# Nanobody mutations against a Deinococcus PDZ domain-containing protein

Target, a PDZ domain-containing protein from Deinococcus: MNHRGQLRLLRRHQPGHQGLGTTGAWLEPLRDGRGVRCRMAHKGSPAEQAGLRGGDEIVAIDGADVRDTLFHELRLGAAPGVSSTYRVRRASRELDLTVTRVARPG

Starting nanobody, numbered sequentially along the chain: QVQLQESGGGLVQAGSSLRLACAATGSGGTLVANGWYRQAPGKQRGMVAIIASGGGTKYADSVKGRFTISRDNAKNTVYLQMNSLKPEDTATYYCHAAYWNKEIPDFVGDDYWGQGTQVTVSS

Here is the predicted structure of the unmutated complex.
């Protein structure tokens, strides 16, 4: 978060996961760090239940094209209970998958 | 934990060059990207240049063609070569590193920042 942000911007370490839910998908960067692919969806997770599979390239999130976005800029986090629609490319087809985040264990 | 230390800032005349370096120590997982950001008084911190671990780069429009980001993986050091400096480049320059823990689902990255180094360009 970056508002009057000097307090947060003065901190040397900013963890990216605090307060965020999880889809249960392991993601990885593509083409020189641009774009994102699902490496796998954890068994029983919201991602798996929505139909996300290893090998899927996520080409858009909530309608915004992400194929040329640097992976670290995607900032995919949201609170538990928040849904996102991932448009994925699987082989030669595209699918819209809606995934609802759950609380992270622990 | 990762610690970032910038060096290479200073006071120079317009048209000069400077090379910033940022050395990283410690362990933070898998590196995703390094960047340089800058902040002038009264302004928000803005992106100057980013280099992803796969080699992809991105630059602010105001620095394209003048600044070059690069990384020496063996030295765990990122550089910003700044040519044709202008007074408008005057700012505190901050090194950034984003790390990723592949064992946590989704992208759950950690960001690390240096303390900043001052670059002042006089006309």
């Amino acid at each position: 978060m970056n508002h009057r942000g000097q307090l947060r911007l003065l901190r040397r370490h900013q963890p990216g996961h605090q307060g965020l839910g999880t889809t249960g998908a392991w993601l990885e960067p593509l083409r020189d760090g641009r774009g994102v692919r699902c490496r796998m969806a954890h068994k029983g997770s919201p991602a798996e239940q929505a139909g996300l599979r290893g090998g899927d390239e996520i080409v858009a999130i909530d309608g915004a094209d992400v194929r040329d976005t640097l992976f670290h800029e995607l900032r995919l986090g949201a609170a538990p209970g928040v849904s996102s629609t991932y448009r994925v490319r699987r082989a030669s087809r595209e699918l819209d998958l809606t995934v609802t985040r759950v609380a992270r264990p622990g | 934990q990762v610690q970032l230390q910038e060096s290479g800032g200073g006071l120079v005349q317009a048209g000069s060059s400077l090379r910033l370096a940022c050395a990283a120590t410690g362990s933070g997982g898998t590196l995703v990207a390094n960047g340089w950001y800058r902040q002038a008084p009264g302004k928000q911190r803005g992106m100057v240049a980013i280099i992803a671990s796969g080699g992809g780069t991105k630059y602010a429009d105001s620095v394209k063609g003048r600044f070059t980001i690069s990384r020496d993986n063996a030295k765990n050091t990122v550089y910003l070569q700044m040519n044709s400096l202008k007074p408008e480049d005057t700012a505190t320059y901050y090194c950034h590193a984003a790390y990723w823990n592949k064992e946590i689902p989704d992208f759950v990255g950690d960001d690390y920042w240096g303390q900043g180094t001052q670059v002042t360009v006089s006309s």

All structures and effects on binding described here came from computation, not experiment.

## CDR3 and CDR1 contacts

The first candidate, D110I, replaced a CDR3 aspartate that lay against the target's His13. Its predicted affinity trailed that of the starting design, which remained the working design. No reliable pose emerged, but a greasy, branched side chain may have been ill suited to this polar stretch of the target.

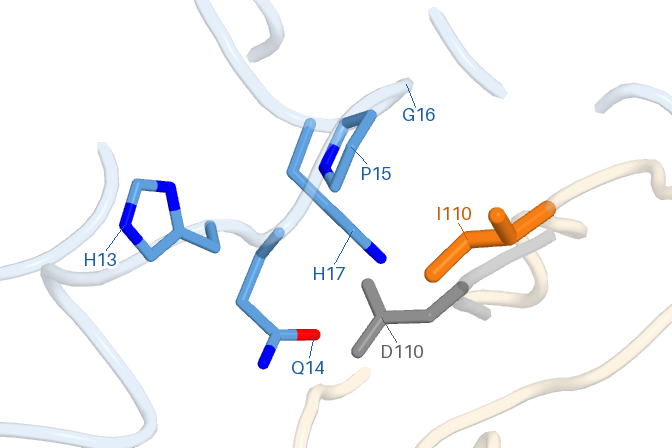
D110I near target His13 to His17, with the old side chain in gray, the new one in orange and target residues in blue. Here and below, any dashes link polar atoms that lie close in one sampled model; only those that persist from model to model count as bonds in the text.

P105R changed a CDR3 proline that rested on the target's Gly24 and Trp26 and made a backbone hydrogen bond to its Arg104. The predicted effect on binding was a large loss, and the mutation was dropped. The complex could not be modelled with confidence. Arginine probably sacrificed the ring's rigidity and fit against Trp26, while bringing positive charge near the target's own arginine.

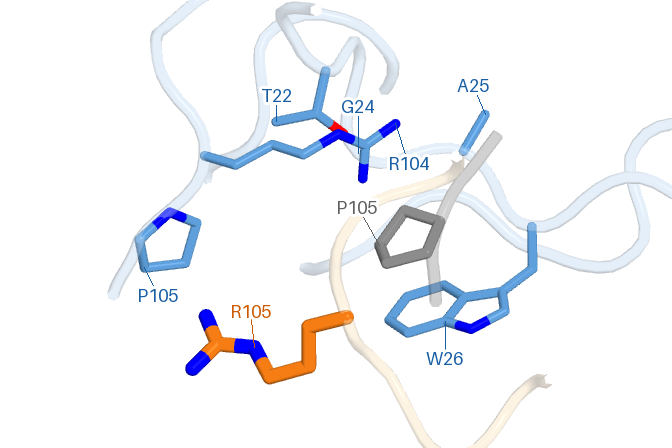
P105R laid onto the earlier pose, beside target Gly24, Trp26 and Arg104.

A33G removed a CDR1 methyl group that sat against the target's His72. Modelled binding was essentially unaltered, so the alanine stayed. Glycine only grazed His72, and the binder's Trp100 lost target Leu27, while binder Ile50 and Ile104 picked up target Glu73 and His17, respectively. These changes may have cancelled out.

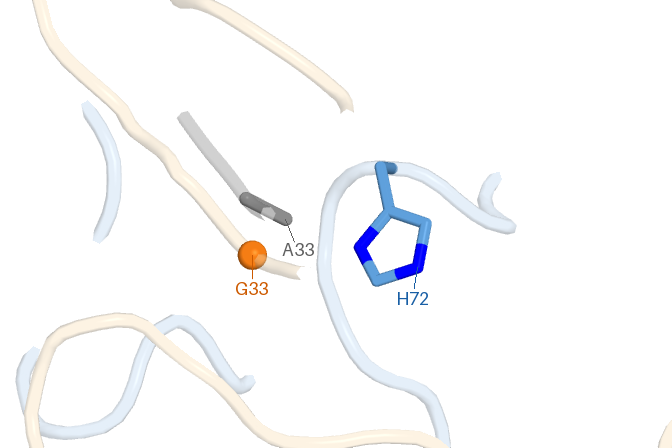
A33G next to target His72.

## Around target Asp32, Phe71 and His72

G54A/K102R combined two loops. In CDR2, Gly54 had hardly reached the target's Asp32, and in CDR3, Lys102 had formed backbone hydrogen bonds with its Trp26 and Arg39. The pair was predicted to tighten the binder's hold and became the working design. Ala54 now packed against Asp32, while Arg102 kept only the Arg39 bond and sat close to that residue's like charge. The added packing was a plausible source of the gain, though neither mutation was tried alone.

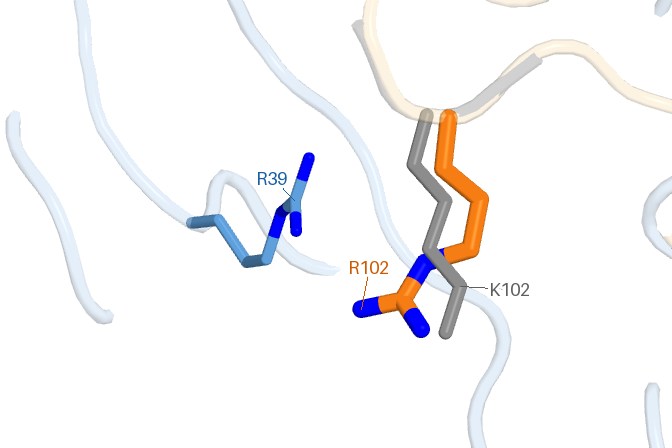
K102R next to target Arg39.

F107Y/D110E altered CDR3 where Phe107 lay on the target's Phe71 and His72, and Asp110 now hydrogen-bonded to the backbone of its Gly16. In the model, the pair appeared to impair binding, and it was set aside. The pose shifted, with Tyr107 just brushing target Leu27 and Glu110 finding no lasting partner. Binder Val32 moved from target His72 to Pro29 and Phe71, and CDR2 lost packing on target Leu70 and Asp32. The longer acid may have missed its backbone partner, but the two effects could not be separated.

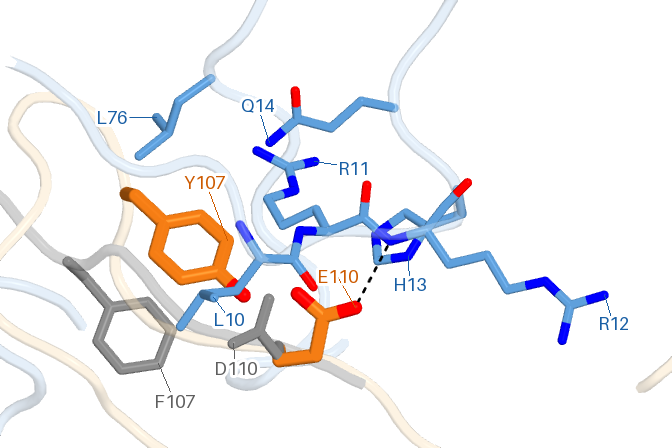
F107Y/D110E with the old binder laid onto the new pose, near target Leu10 to Gln14 and Leu76.

A98L enlarged a CDR3 alanine that touched the target's His72. Its computed affinity fell far short of the working design's, so it was not kept. There was no trustworthy pose to inspect, but leucine may have reached too far for the space beside the histidine.

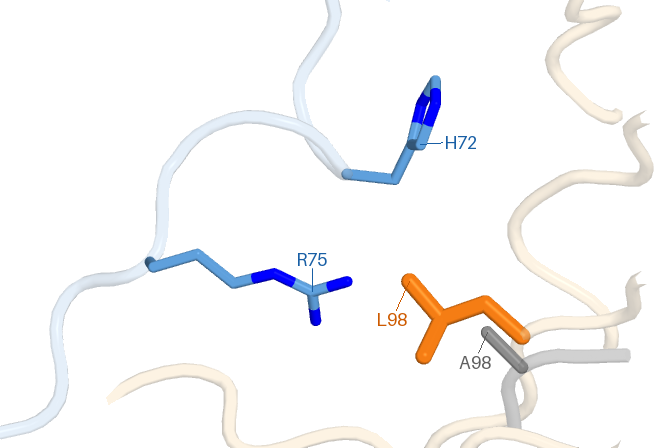
A98L near target His72 and Arg75.

V32L/F107Y paired the same tyrosine with a mutation of CDR1's Val32, which had contacted the target's His72 alongside Phe107. The prediction for binding was a gain, and this became the working design. Leu32 spanned target Phe71 and His72, whereas Tyr107 had no consistent contact. Binder Glu103 gained a backbone hydrogen bond to target Trp26, and binder residues 109, 111 and 112 lost hydrogen bonds to the target's His13 to Gly16 stretch. Leucine's longer reach across the aromatic rings offered a likely explanation, though its share was not isolated.

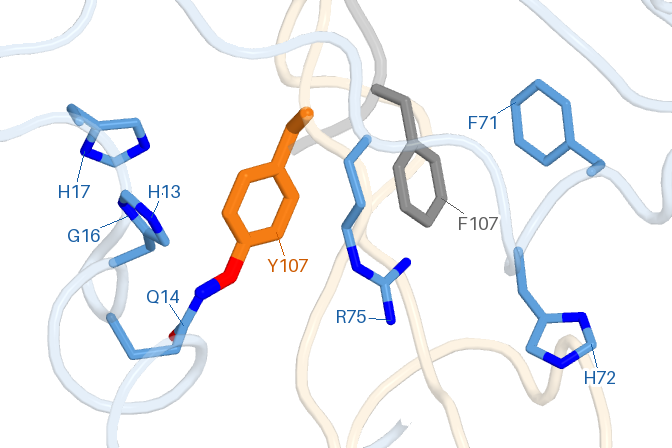
F107Y near target His13, Gly16, Phe71 and His72.

A54G/W100Y removed the methyl group on the target's Asp32 and shrank a CDR3 tryptophan that covered its Leu27, Glu28, Pro29 and Phe71. The model indicated impaired binding, and both mutations were discarded. Gly54 scarcely met Asp32, Tyr100 only skimmed Leu27 and Pro29, and binder Ile50 lost target Glu73. Reduced packing at either mutated site could have been responsible.

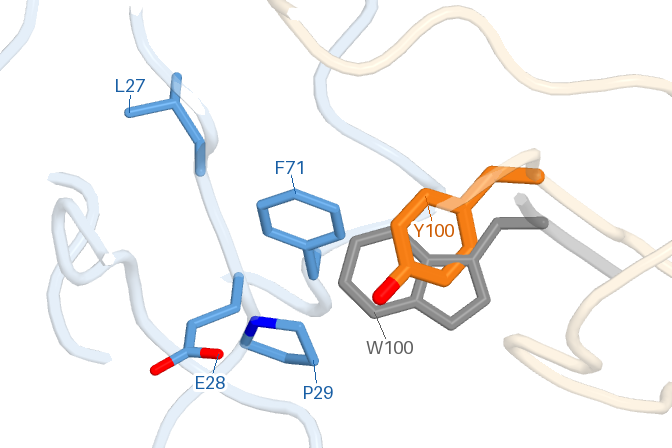
W100Y beside target Leu27, Glu28, Pro29 and Phe71.

## The Thr22 to Trp26 segment and neighbouring surfaces

D106S replaced a CDR3 aspartate that packed against and hydrogen-bonded to the target's Thr22 and Thr23, and paired backbone to backbone with its Ala25. The predicted hold became far looser, so the aspartate was retained. No dependable pose was found. Serine, short and neutral, probably could not reproduce the carboxylate's hydrogen-bond network.

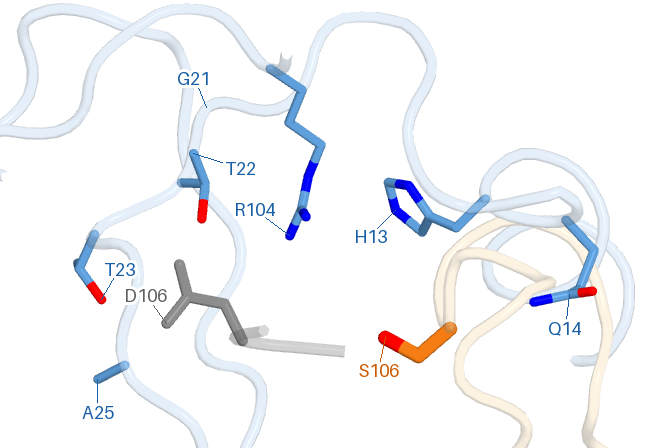
D106S laid onto the earlier pose, near target Thr22, Thr23, Ala25 and Arg104.

G56R/I104R put arginines in place of CDR2's Gly56, whose backbone bonded to that of target Asp32, and CDR3's Ile104, which leaned on target His17. The pair appeared to impair modelled binding severely and was dropped. With the placement uncertain, the cause stayed open, though extra bulk and positive charge may have been awkward on an arginine-rich target.

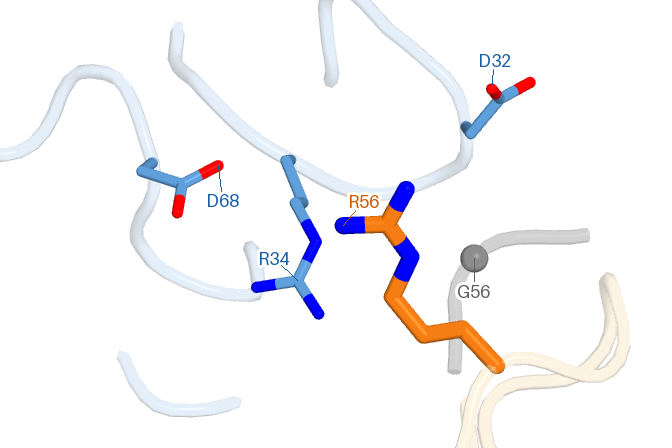
G56R near target Asp32, Arg34 and Asp68.

A98V returned to the binder alanine on the target's His72. Its predicted affinity exceeded that of the working design, which it replaced. Valine still packed on His72, and the pose shifted. Set beside the leucine result, this suggested room for a compact, branched side chain but not a longer one.

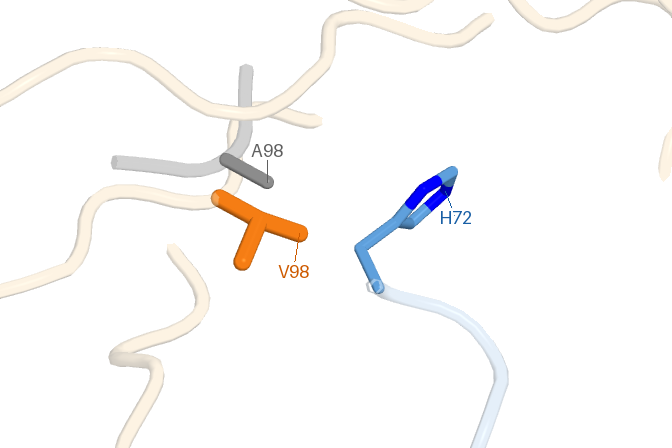
A98V next to target His72.

L32T/Y107N made two binder residues smaller and more polar. Both packed on the target's Phe71 and His72 in the current pose. The computed result was a large loss of binding, and the working design stood. The binder shifted, Thr32 and Asn107 made only glancing contacts, and a salt bridge between binder Arg102 and target Glu28 disappeared. Together, the mutations probably stripped too much nonpolar cover from the target's rings.

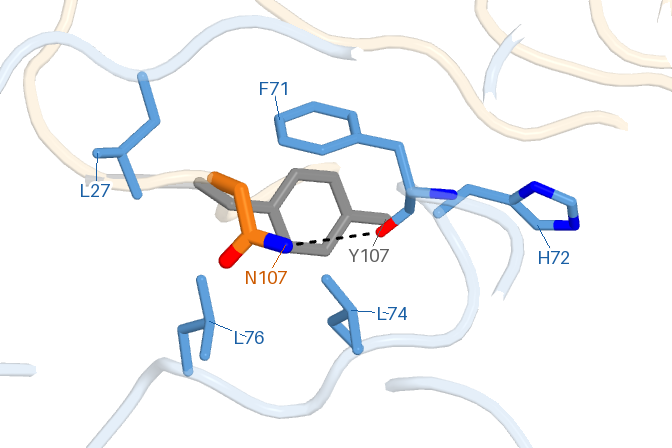
Y107N near target Leu27, Phe71 and His72.

G55R/P105L changed a CDR2 glycine at the fringe of target Asp32, along with the CDR3 proline that met target Gly24, Trp26 and Arg104. Modelled binding was heavily impaired, and neither mutation was kept. No convincing pose resulted. As with P105R, losing the proline's ring may have unsettled the loop, although Arg55 could also have contributed.

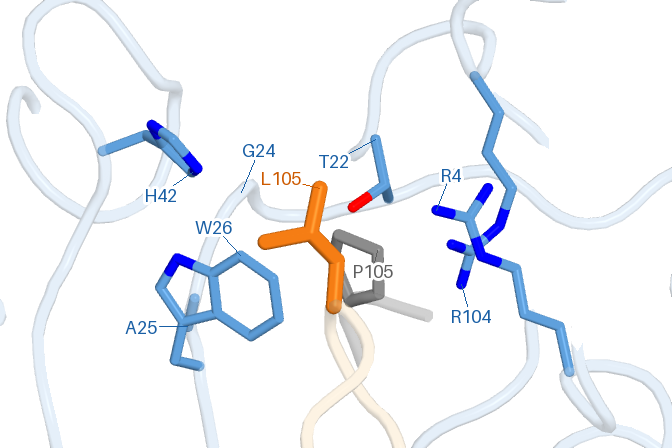
P105L near target Gly24, Trp26 and Arg104.

D106N/Y107I altered neighbours in CDR3. Asp106 engaged target Thr22, Thr23 and Ala25 and formed a salt bridge with target Arg104, while Tyr107 lay on Phe71 and His72. The pair was expected to leave the hold much looser and was rejected. The binder could not be placed reliably. Asparagine preserved size without charge, which suggested that the carboxylate mattered, but the lost aromatic ring was an equally possible cause.

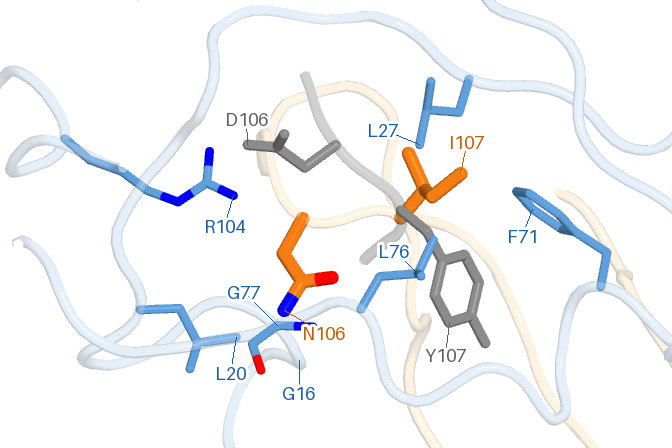
D106N/Y107I laid onto the earlier pose, near target Leu27, Phe71 and Arg104.

## CDR2 beside target Leu70

I50Q replaced a CDR2 isoleucine packed against the target's Leu70, His72 and Glu73. It appeared to weaken predicted binding greatly, so isoleucine stayed. Glutamine barely reached those residues and the pose moved. Binder Leu32, Gly56 and Lys58 lost contacts with target His72, Asp32 and Leu70, respectively, despite new CDR3 packing on target Glu28 and Phe71. A flexible amide was probably a poor substitute for a branched hydrocarbon here.

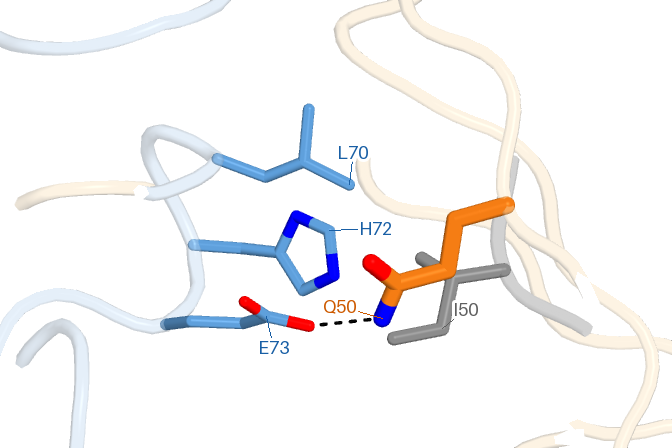
I50Q beside target Leu70, His72 and Glu73.

A52F/Y107Q changed a CDR2 alanine in faint contact with target Asp32, Gly33 and Leu70, and the CDR3 tyrosine on target Phe71 and His72. Its computed affinity trailed the working design's by a wide margin, and it was dropped. Phe52 packed on the alanine's neighbours and on Phe71, but the pose shifted and Gln107 only brushed target His17 and Leu27. Binder Leu32 and Ala33 left His72, and the Gly56 backbone bond broke. Added bulk may have displaced the binder, or the missing tyrosine may have let it slip.

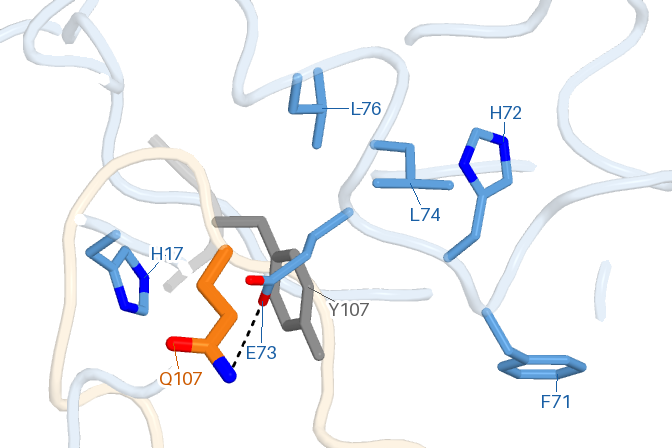
Y107Q near target His17, Phe71 and His72.

## What the target favors

The best design carried V32L/G54A/A98V/K102R/F107Y and was predicted to bind far better than the start, with a confidently modelled interface.

Final sequence: QVQLQESGGGLVQAGSSLRLACAATGSGGTLLANGWYRQAPGKQRGMVAIIASAGGTKYADSVKGRFTISRDNAKNTVYLQMNSLKPEDTATYYCHAVYWNREIPDYVGDDYWGQGTQVTVSS

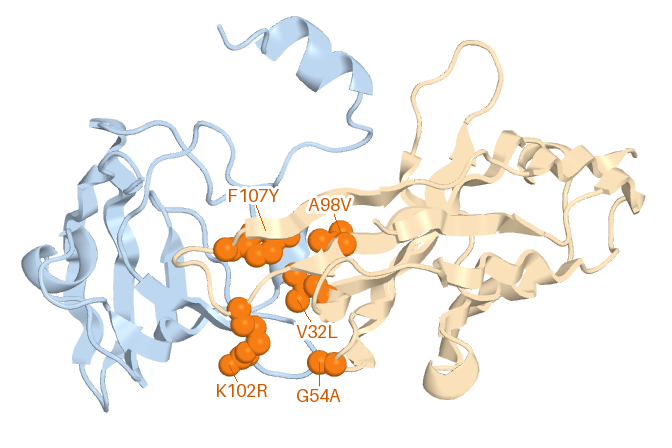
The final complex, with the target in pale blue, the binder in pale orange and side chains that differ from the start as orange spheres.

The predictions favored close, mostly nonpolar packing around the target's Leu70, Phe71 and His72. On the binder, that meant isoleucine at 50 and compact valine at 98, with less direct support for leucine at 32, tryptophan at 100 and an aromatic ring at 107. Alanine and glycine fared alike at 33.

Along the target's Thr22 to Trp26 segment and Arg104, they favored keeping binder Pro105 for shape and Asp106 for hydrogen bonds and charge. Binder Ala54 and Gly56 met target Asp32, and salt bridges joined binder Lys58 to target Glu73 and binder Arg102 to target Glu28.

The predictions argued against leucine at binder position 98, glutamine at 50, isoleucine at 110 and replacing Pro105 or Asp106. Paired mutations also counselled caution with small polar residues at 32 and 107, and with bulky ones at 52, 55 and 56.